Editing a minibinder against a Streptomyces protein

The target is a putative inner membrane or exported protein from Streptomyces, possibly just one domain of it.

Target sequence: MPSETASGLVTLPAPGTVDAVVDRLRAAATEAGHHVLAVIDHQANAEKVDMTLRPTRLVLFGRPAVGTRLMQDRRTSGIDLPSKVLVWQDEHGETQLTYSTGAWLANRHGLKTSGRENALRLESAVREFVAQARRP

Starting minibinder: GRIDLAQLERVIRRLVSELRASNPESFPMSPESIEARFDRLESPADKVFFVLDVADHAYEAGVLTPEEYERLLGEELKPPREAAIAALDARAD

Modelled complex:
């Protein structure tokens, strides 16, 4: 079973390089009608300041309709949107994916019933994209 | 509260059928990919949420009228939506 931290983070391993997993994740999100809005390359940013970081990429994606419903419920939820997955190489050279749970998002912002449904719905989509990215 | 998978199958098949008949120009998912993804999802709660996503896209694409969309979400899918939330909340607790 996937492990969830007390902070609402789930981390799962995936075969292949960080780049390969990012490519599969982007493809899964696009196929499902989510827009990949950005890929932040934390390793490249570290290199700009002469520091070493193993491959680490943050993939941001979303659908405006779901995000808007969350913000209509509790506007502050926008600070945690769009959905995102961190793809990173651990100390053993293995690729990991990390994402936030919908329960964490809902609890943090005090989302009501409708907003809570949408937060769980966002996590459900993220879990599917992550599942597809974990297949070679 | 158990999720009625047969109901979800009927709904997704109906949505796919309407999509094939309407053949909207810019729909983001093919009928085949919708069917494959529905079958691939193991969690009944995840299947409910996927059906909701397909319904939203169908409405946005004009495949469903506002009345059809509201009846689907507010009546037909209301029990499985409530059950899906309860199932995932129990997992998080």

All structures and binding outcomes here are computed predictions, and none has been measured.

What does E60Q, written here as E60→Q, do in the mutant E60→Q + R81→F? In the starting design, E60 on binder helix 3 forms a salt bridge with target R63, and R81 on helix 4 forms one with target E117.

Result: This is a much poorer predicted binder, with no reliable docked position. Both edits remove a charge that complements the target, which may explain it. The starting design remains the current lead.

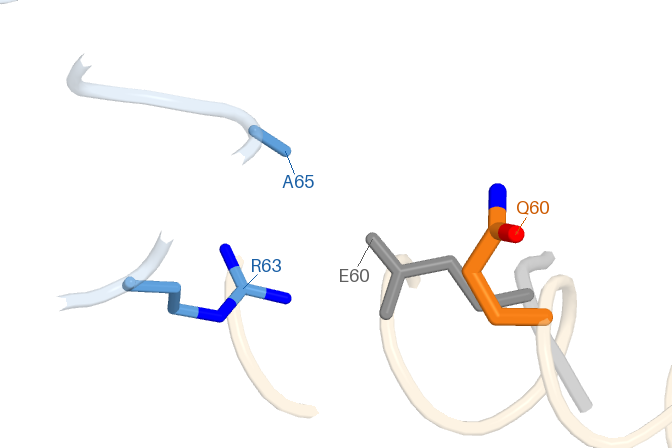
E60→Q near target R63 and A65, with the old side chain gray, the new one orange and target residues blue. The close-ups each come from a single predicted structure, whose polar contacts are dashed; the discussion ignores those that don't recur across predictions.

How does M29→Q fare? M29 sits in a binder loop and rests against target A32.

Result: The mutant is a better predicted binder and becomes the current lead. Q29 still touches A32, and binder S33 gains a hydrogen bond to target E31, though the R40 salt bridge to target E128 and the Y69 hydrogen bond to target R69 disappear. A polar amide may suit this spot, but the contacts give no clear explanation.

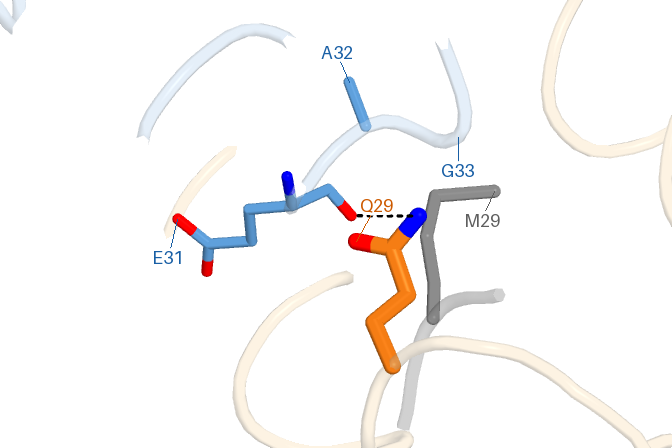
M29→Q beside target E31, A32 and G33.

What about Q29→M + F49→V? Q29 touches target A32, while F49 on helix 3 lies against target L120, R121 and S124.

Result: The pair makes a much poorer predicted binder. M29 only grazes target E31, and S33 loses its hydrogen bond. V49 keeps the ring's neighbors but probably fills the space less well.

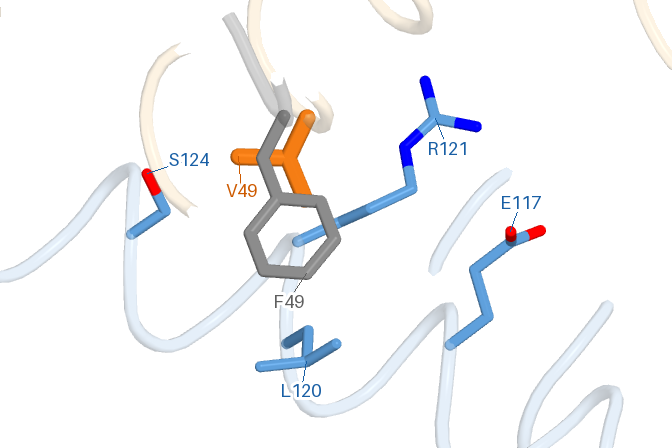
F49→V with target E117, L120, R121 and S124.

What happens with D46→E + L52→F, both on helix 3? D46 hydrogen-bonds to target S124 and pairs with target R127, and L52 leans on target R121.

Result: Predicted binding is much poorer, and the model finds no convincing placement. Both side chains grow, so either could crowd the interface.

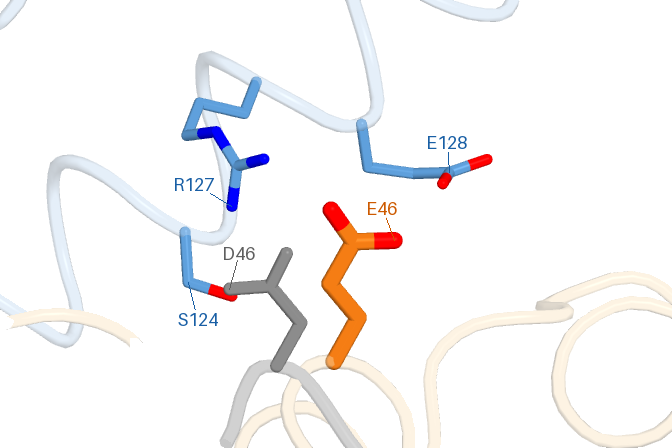
D46→E near target S124, R127 and E128.

Where does R37→F take the design? In the current lead, R37 on helix 2 touches target E31 and A32 and forms a salt bridge with target E128.

Result: It gives a poorer predicted binder. F37 touches the same residues but cannot make the salt bridge, suggesting that packing only partly replaces the charge.

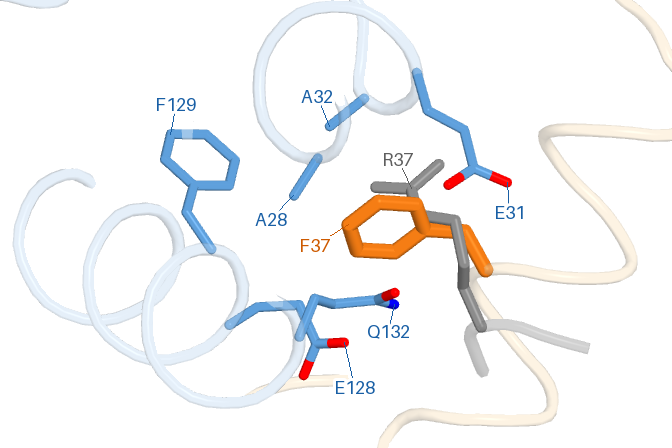
R37→F among target A28, E31, A32, E128, F129 and Q132.

How about H57→Y + R81→H? H57 on helix 3 touches and hydrogen-bonds to target R63, and R81 pairs with target E117.

Result: This mutant is a poorer predicted binder. Y57 stays against R63 but hydrogen-bonds to the backbone of target A32 instead. H81 touches E117 without a salt bridge, a plausible cost, though the tyrosine's bulk could also contribute.

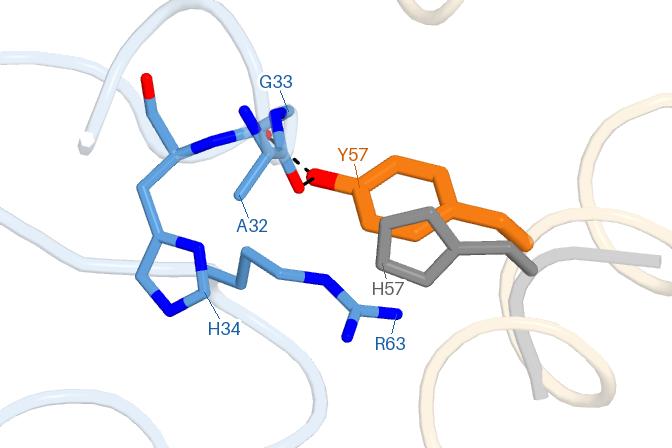
H57→Y beside target A32, G33, H34 and R63.

What does R37→D do? It reverses the charge that pairs with target E128, on a side chain that also touches target E31 and A32.

Result: The design becomes a much poorer predicted binder. D37 makes no lasting contact. Phenylalanine at least kept the packing, whereas a short acid near these glutamates likely offers neither reach nor attraction.

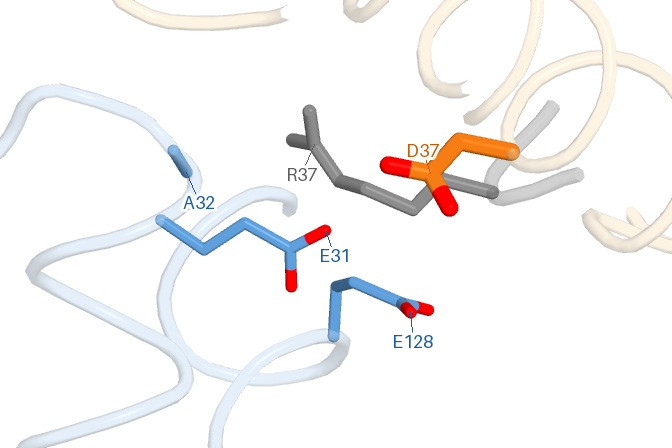
R37→D with target E31, A32 and E128.

What comes of D56→P + E60→I? On helix 3, D56 forms salt bridges with target R69 and R121, and E60 with target R63.

Result: A much poorer predicted binder emerges, with no trustworthy docking. The target's arginines lose acidic partners, and proline may also distort the helix.

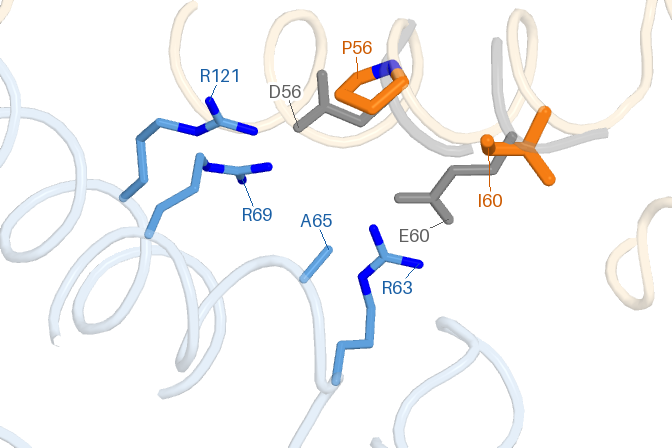
D56→P + E60→I, laid onto the earlier design's pose, with target R63, A65, R69 and R121.

How does D46→R + D56→N perform? D46 engages target S124 and R127, while D56 pairs with target R69 and R121.

Result: It is a much poorer predicted binder and cannot be placed with confidence. R46 would bring a positive charge toward R127, and N56 keeps aspartate's shape without its charge. Either could weaken the attraction to this basic surface.

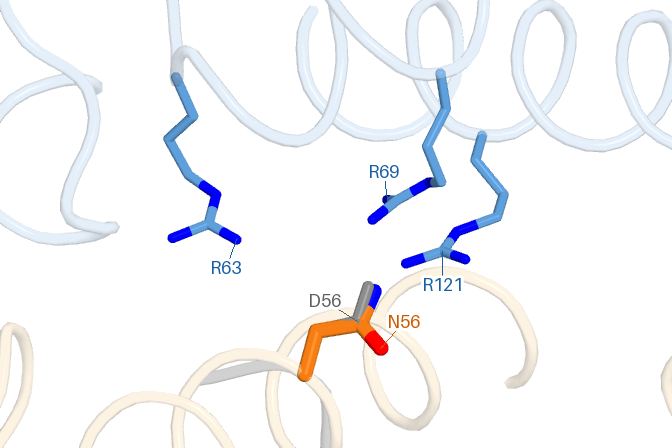
D56→N, with the mutant laid onto the earlier design's pose, near target R63, R69 and R121.

What is the effect of V11→I + H57→Q? V11 on helix 1 has no regular target contact, and H57 hydrogen-bonds to target R63.

Result: We get a better predicted binder, and both edits join the current lead. I11 stays off the interface. Q57 touches R63 and hydrogen-bonds to the backbone of target A32, as Q29 now does too. These bonds may help, but Y57 also bonded to A32 in a poorer mutant, and an internal effect of I11 cannot be excluded.

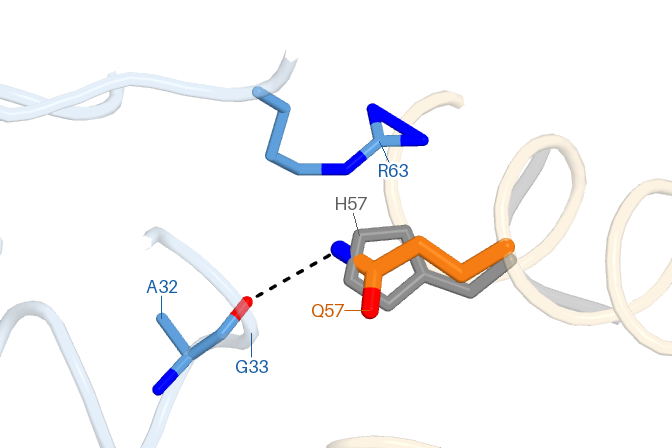
H57→Q beside target A32, G33 and R63.

What follows from A36→R + L52→A? A36 on helix 2 makes no sustained target contact, and L52 rests on target R121.

Result: This combination is a better predicted binder and takes over as the current lead. R36 reaches target E31 to form a salt bridge, while A52 only brushes R121. The new charge pair is a plausible source of the gain, although the smaller residue at 52 could contribute.

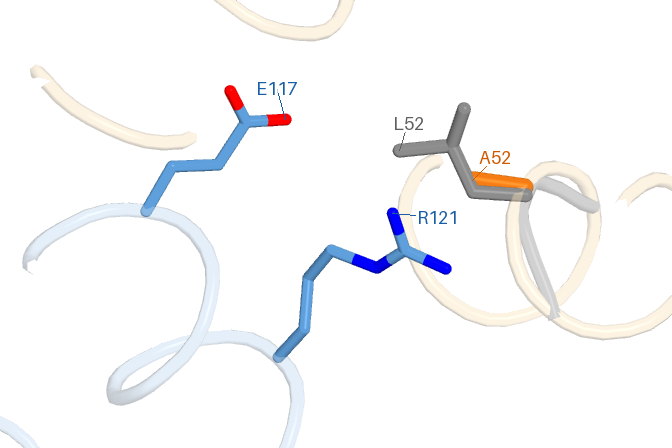
L52→A near target E117 and R121.

How does the design respond to D46→Y + F49→S? D46 bonds with target S124 and R127, and F49 covers target L120, R121 and S124.

Result: The mutant is a much poorer predicted binder. Y46 touches L120 and hydrogen-bonds to target E123, S124 and R127, but makes no salt bridge. S49 reaches only R121. The new contacts apparently cannot offset losing the acid, the ring at 49, or both.

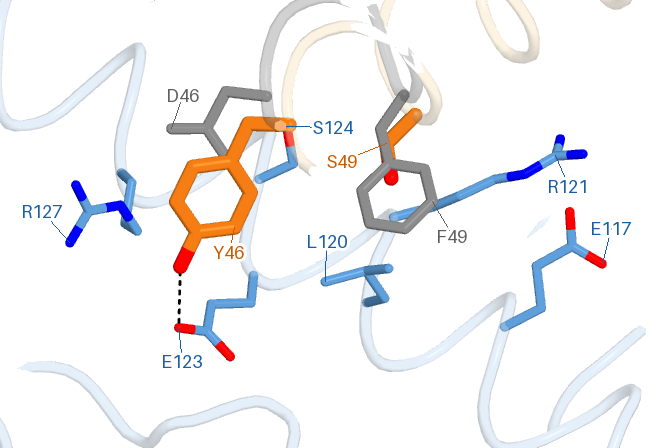
D46→Y + F49→S with target E117, L120, R121, E123, S124 and R127.

What about R40→N + F50→E? R40 on helix 2 sits near the like charge of target R135, and F50 on helix 3 presses against target E128.

Result: Together they yield a much poorer predicted binder. N40 hardly touches R135, E50 has no stable contact, and S33 loses its hydrogen bond to target E31. Trading a ring for an acid near E128 may outweigh any relief from repulsion at 40.

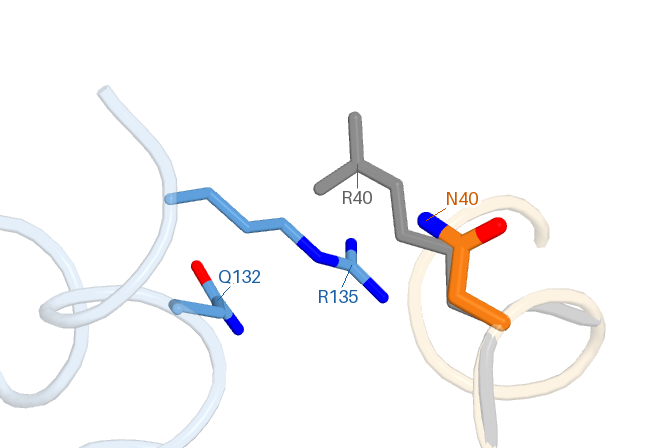
R40→N near target Q132 and R135.

Where does Q29→Y + R91→L land? Q29 hydrogen-bonds to the backbone of target A32, and R91 on helix 4 lies near the like charge of target R127.

Result: It comes out a much poorer predicted binder. L91 leaves the interface, and Y29 touches A32 without the hydrogen bond. S33 and R36 lose their bonds to target E31, although R37 gains one. The larger ring may unsettle this region.

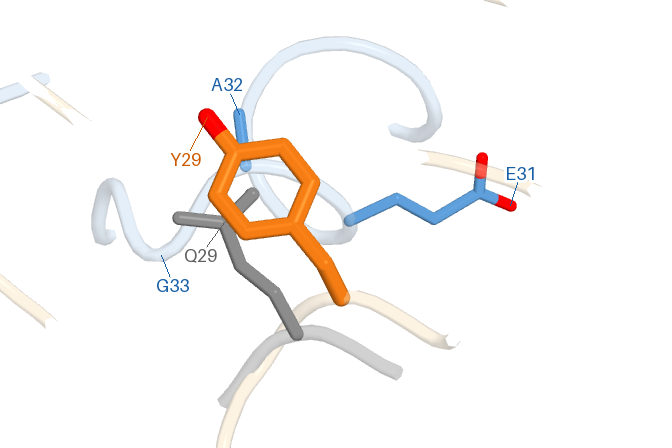
Q29→Y beside target E31, A32 and G33.

What does E60→R do alone? E60 forms a salt bridge with target R63.

Result: This single edit makes a much poorer predicted binder. R60 sits close to target R63 and R69, and both Q29 and Q57 lose their hydrogen bonds to target A32. Repulsion is the likely cause, consistent with the earlier mutants that removed this acid.

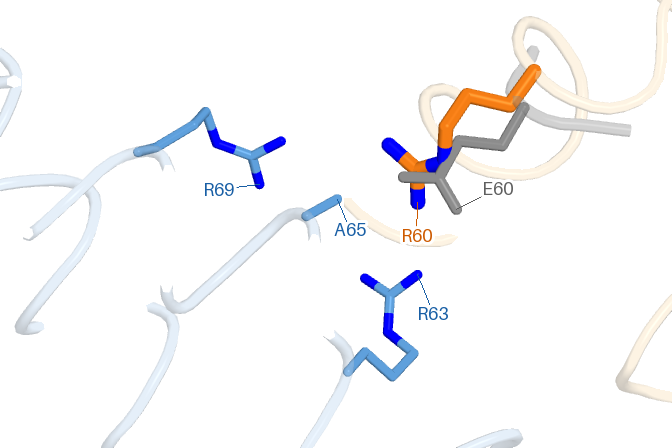
E60→R with target R63, A65 and R69.

How does Q29→M + F49→L compare? Q29 bonds to the backbone of target A32, and F49 contacts target L120, R121 and S124.

Result: Predicted binding is much poorer. M29 cannot make the side-chain hydrogen bond, L49 misses L120, and binder D53 switches from target R121 to R63. Every smaller residue at 49 has accompanied a large drop, though always alongside another edit.

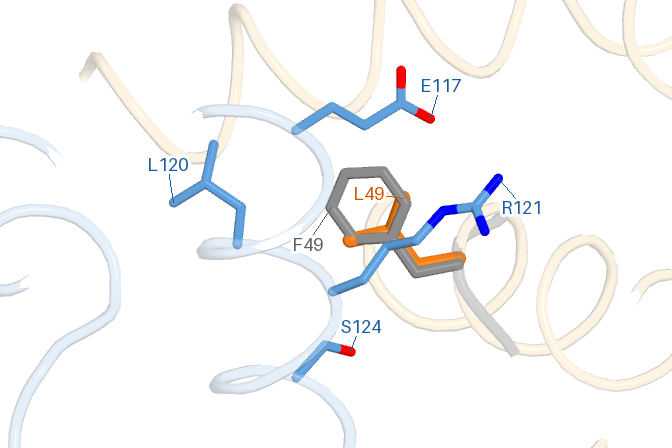
F49→L near target E117, L120, R121 and S124.

What happens with E60→D + I85→D? E60 pairs with target R63, and I85 on helix 4 lies against target E117 and L120.

Result: The outcome is a much poorer predicted binder. D60 keeps the charge but loses the salt bridge, merely skimming target A65 and R69, so length probably matters. D85 keeps its neighbors but sets an acid against acidic E117 and hydrophobic L120.

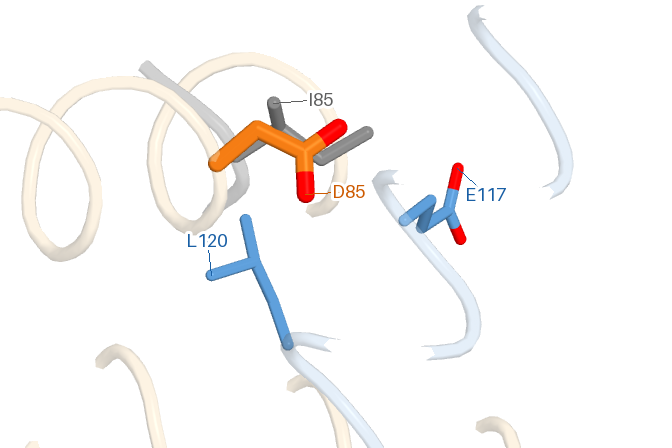
I85→D beside target E117 and L120.

How does P28→Y + R37→A fare? Loop residue P28 touches target G33, while R37 contacts target E31 and A32 and pairs with E128.

Result: This is a much poorer predicted binder. Y28 touches target G33 and H35, but A37 loses contact, even as binder R40 takes over the salt bridge to E128. That fits a need for reach and positive charge at 37, though removing the proline may also matter.

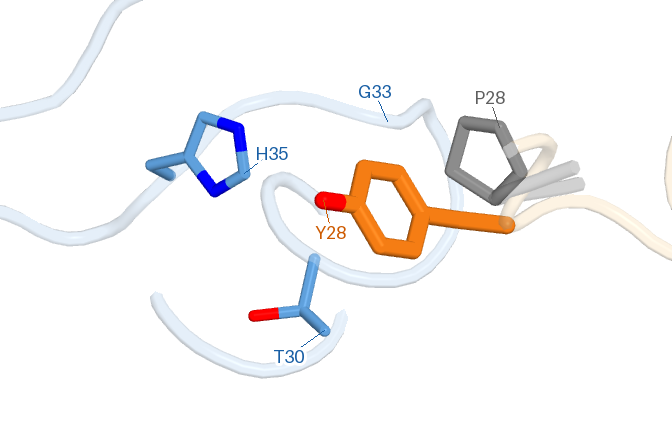
P28→Y with target T30, G33 and H35.

The best design overall carries V11→I + M29→Q + A36→R + L52→A + H57→Q. It is a much better predicted binder than the start, with a confidently modelled interface.

Final sequence: GRIDLAQLERIIRRLVSELRASNPESFPQSPESIERRFDRLESPADKVFFVADVADQAYEAGVLTPEEYERLLGEELKPPREAAIAALDARAD

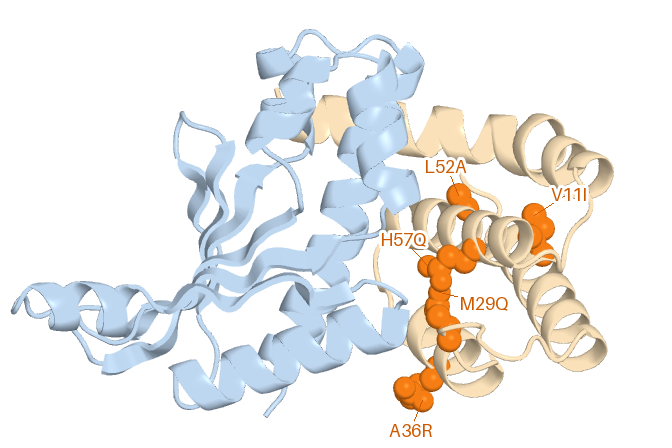
The final complex, with the target pale blue, the binder pale orange and side chains that differ from the start as orange spheres.

The predictions favor a binder that matches this target's charges patch by patch. Helix 3 presents acids to its arginines: D46 to R127, D53 to R121, D56 to R69 and R121, and the longer E60 to R63. Binder arginines meet its glutamates: R36 with E31, R37 with E128, and R81 with E117. Positions 37 and 60 have the firmest evidence, since each was edited alone.

Among these charges, the predictions favor hydrophobic packing, with F49 and I85 against target L120 and F50 against target E128. Glutamines at binder positions 29 and 57 suit the backbone of target A32, and alanine is enough at 52. They disfavor removing or reversing paired charges, shortening E60, shrinking F49, placing acids at 50 or 85, and putting proline in helix 3, though most of those warnings come from paired edits.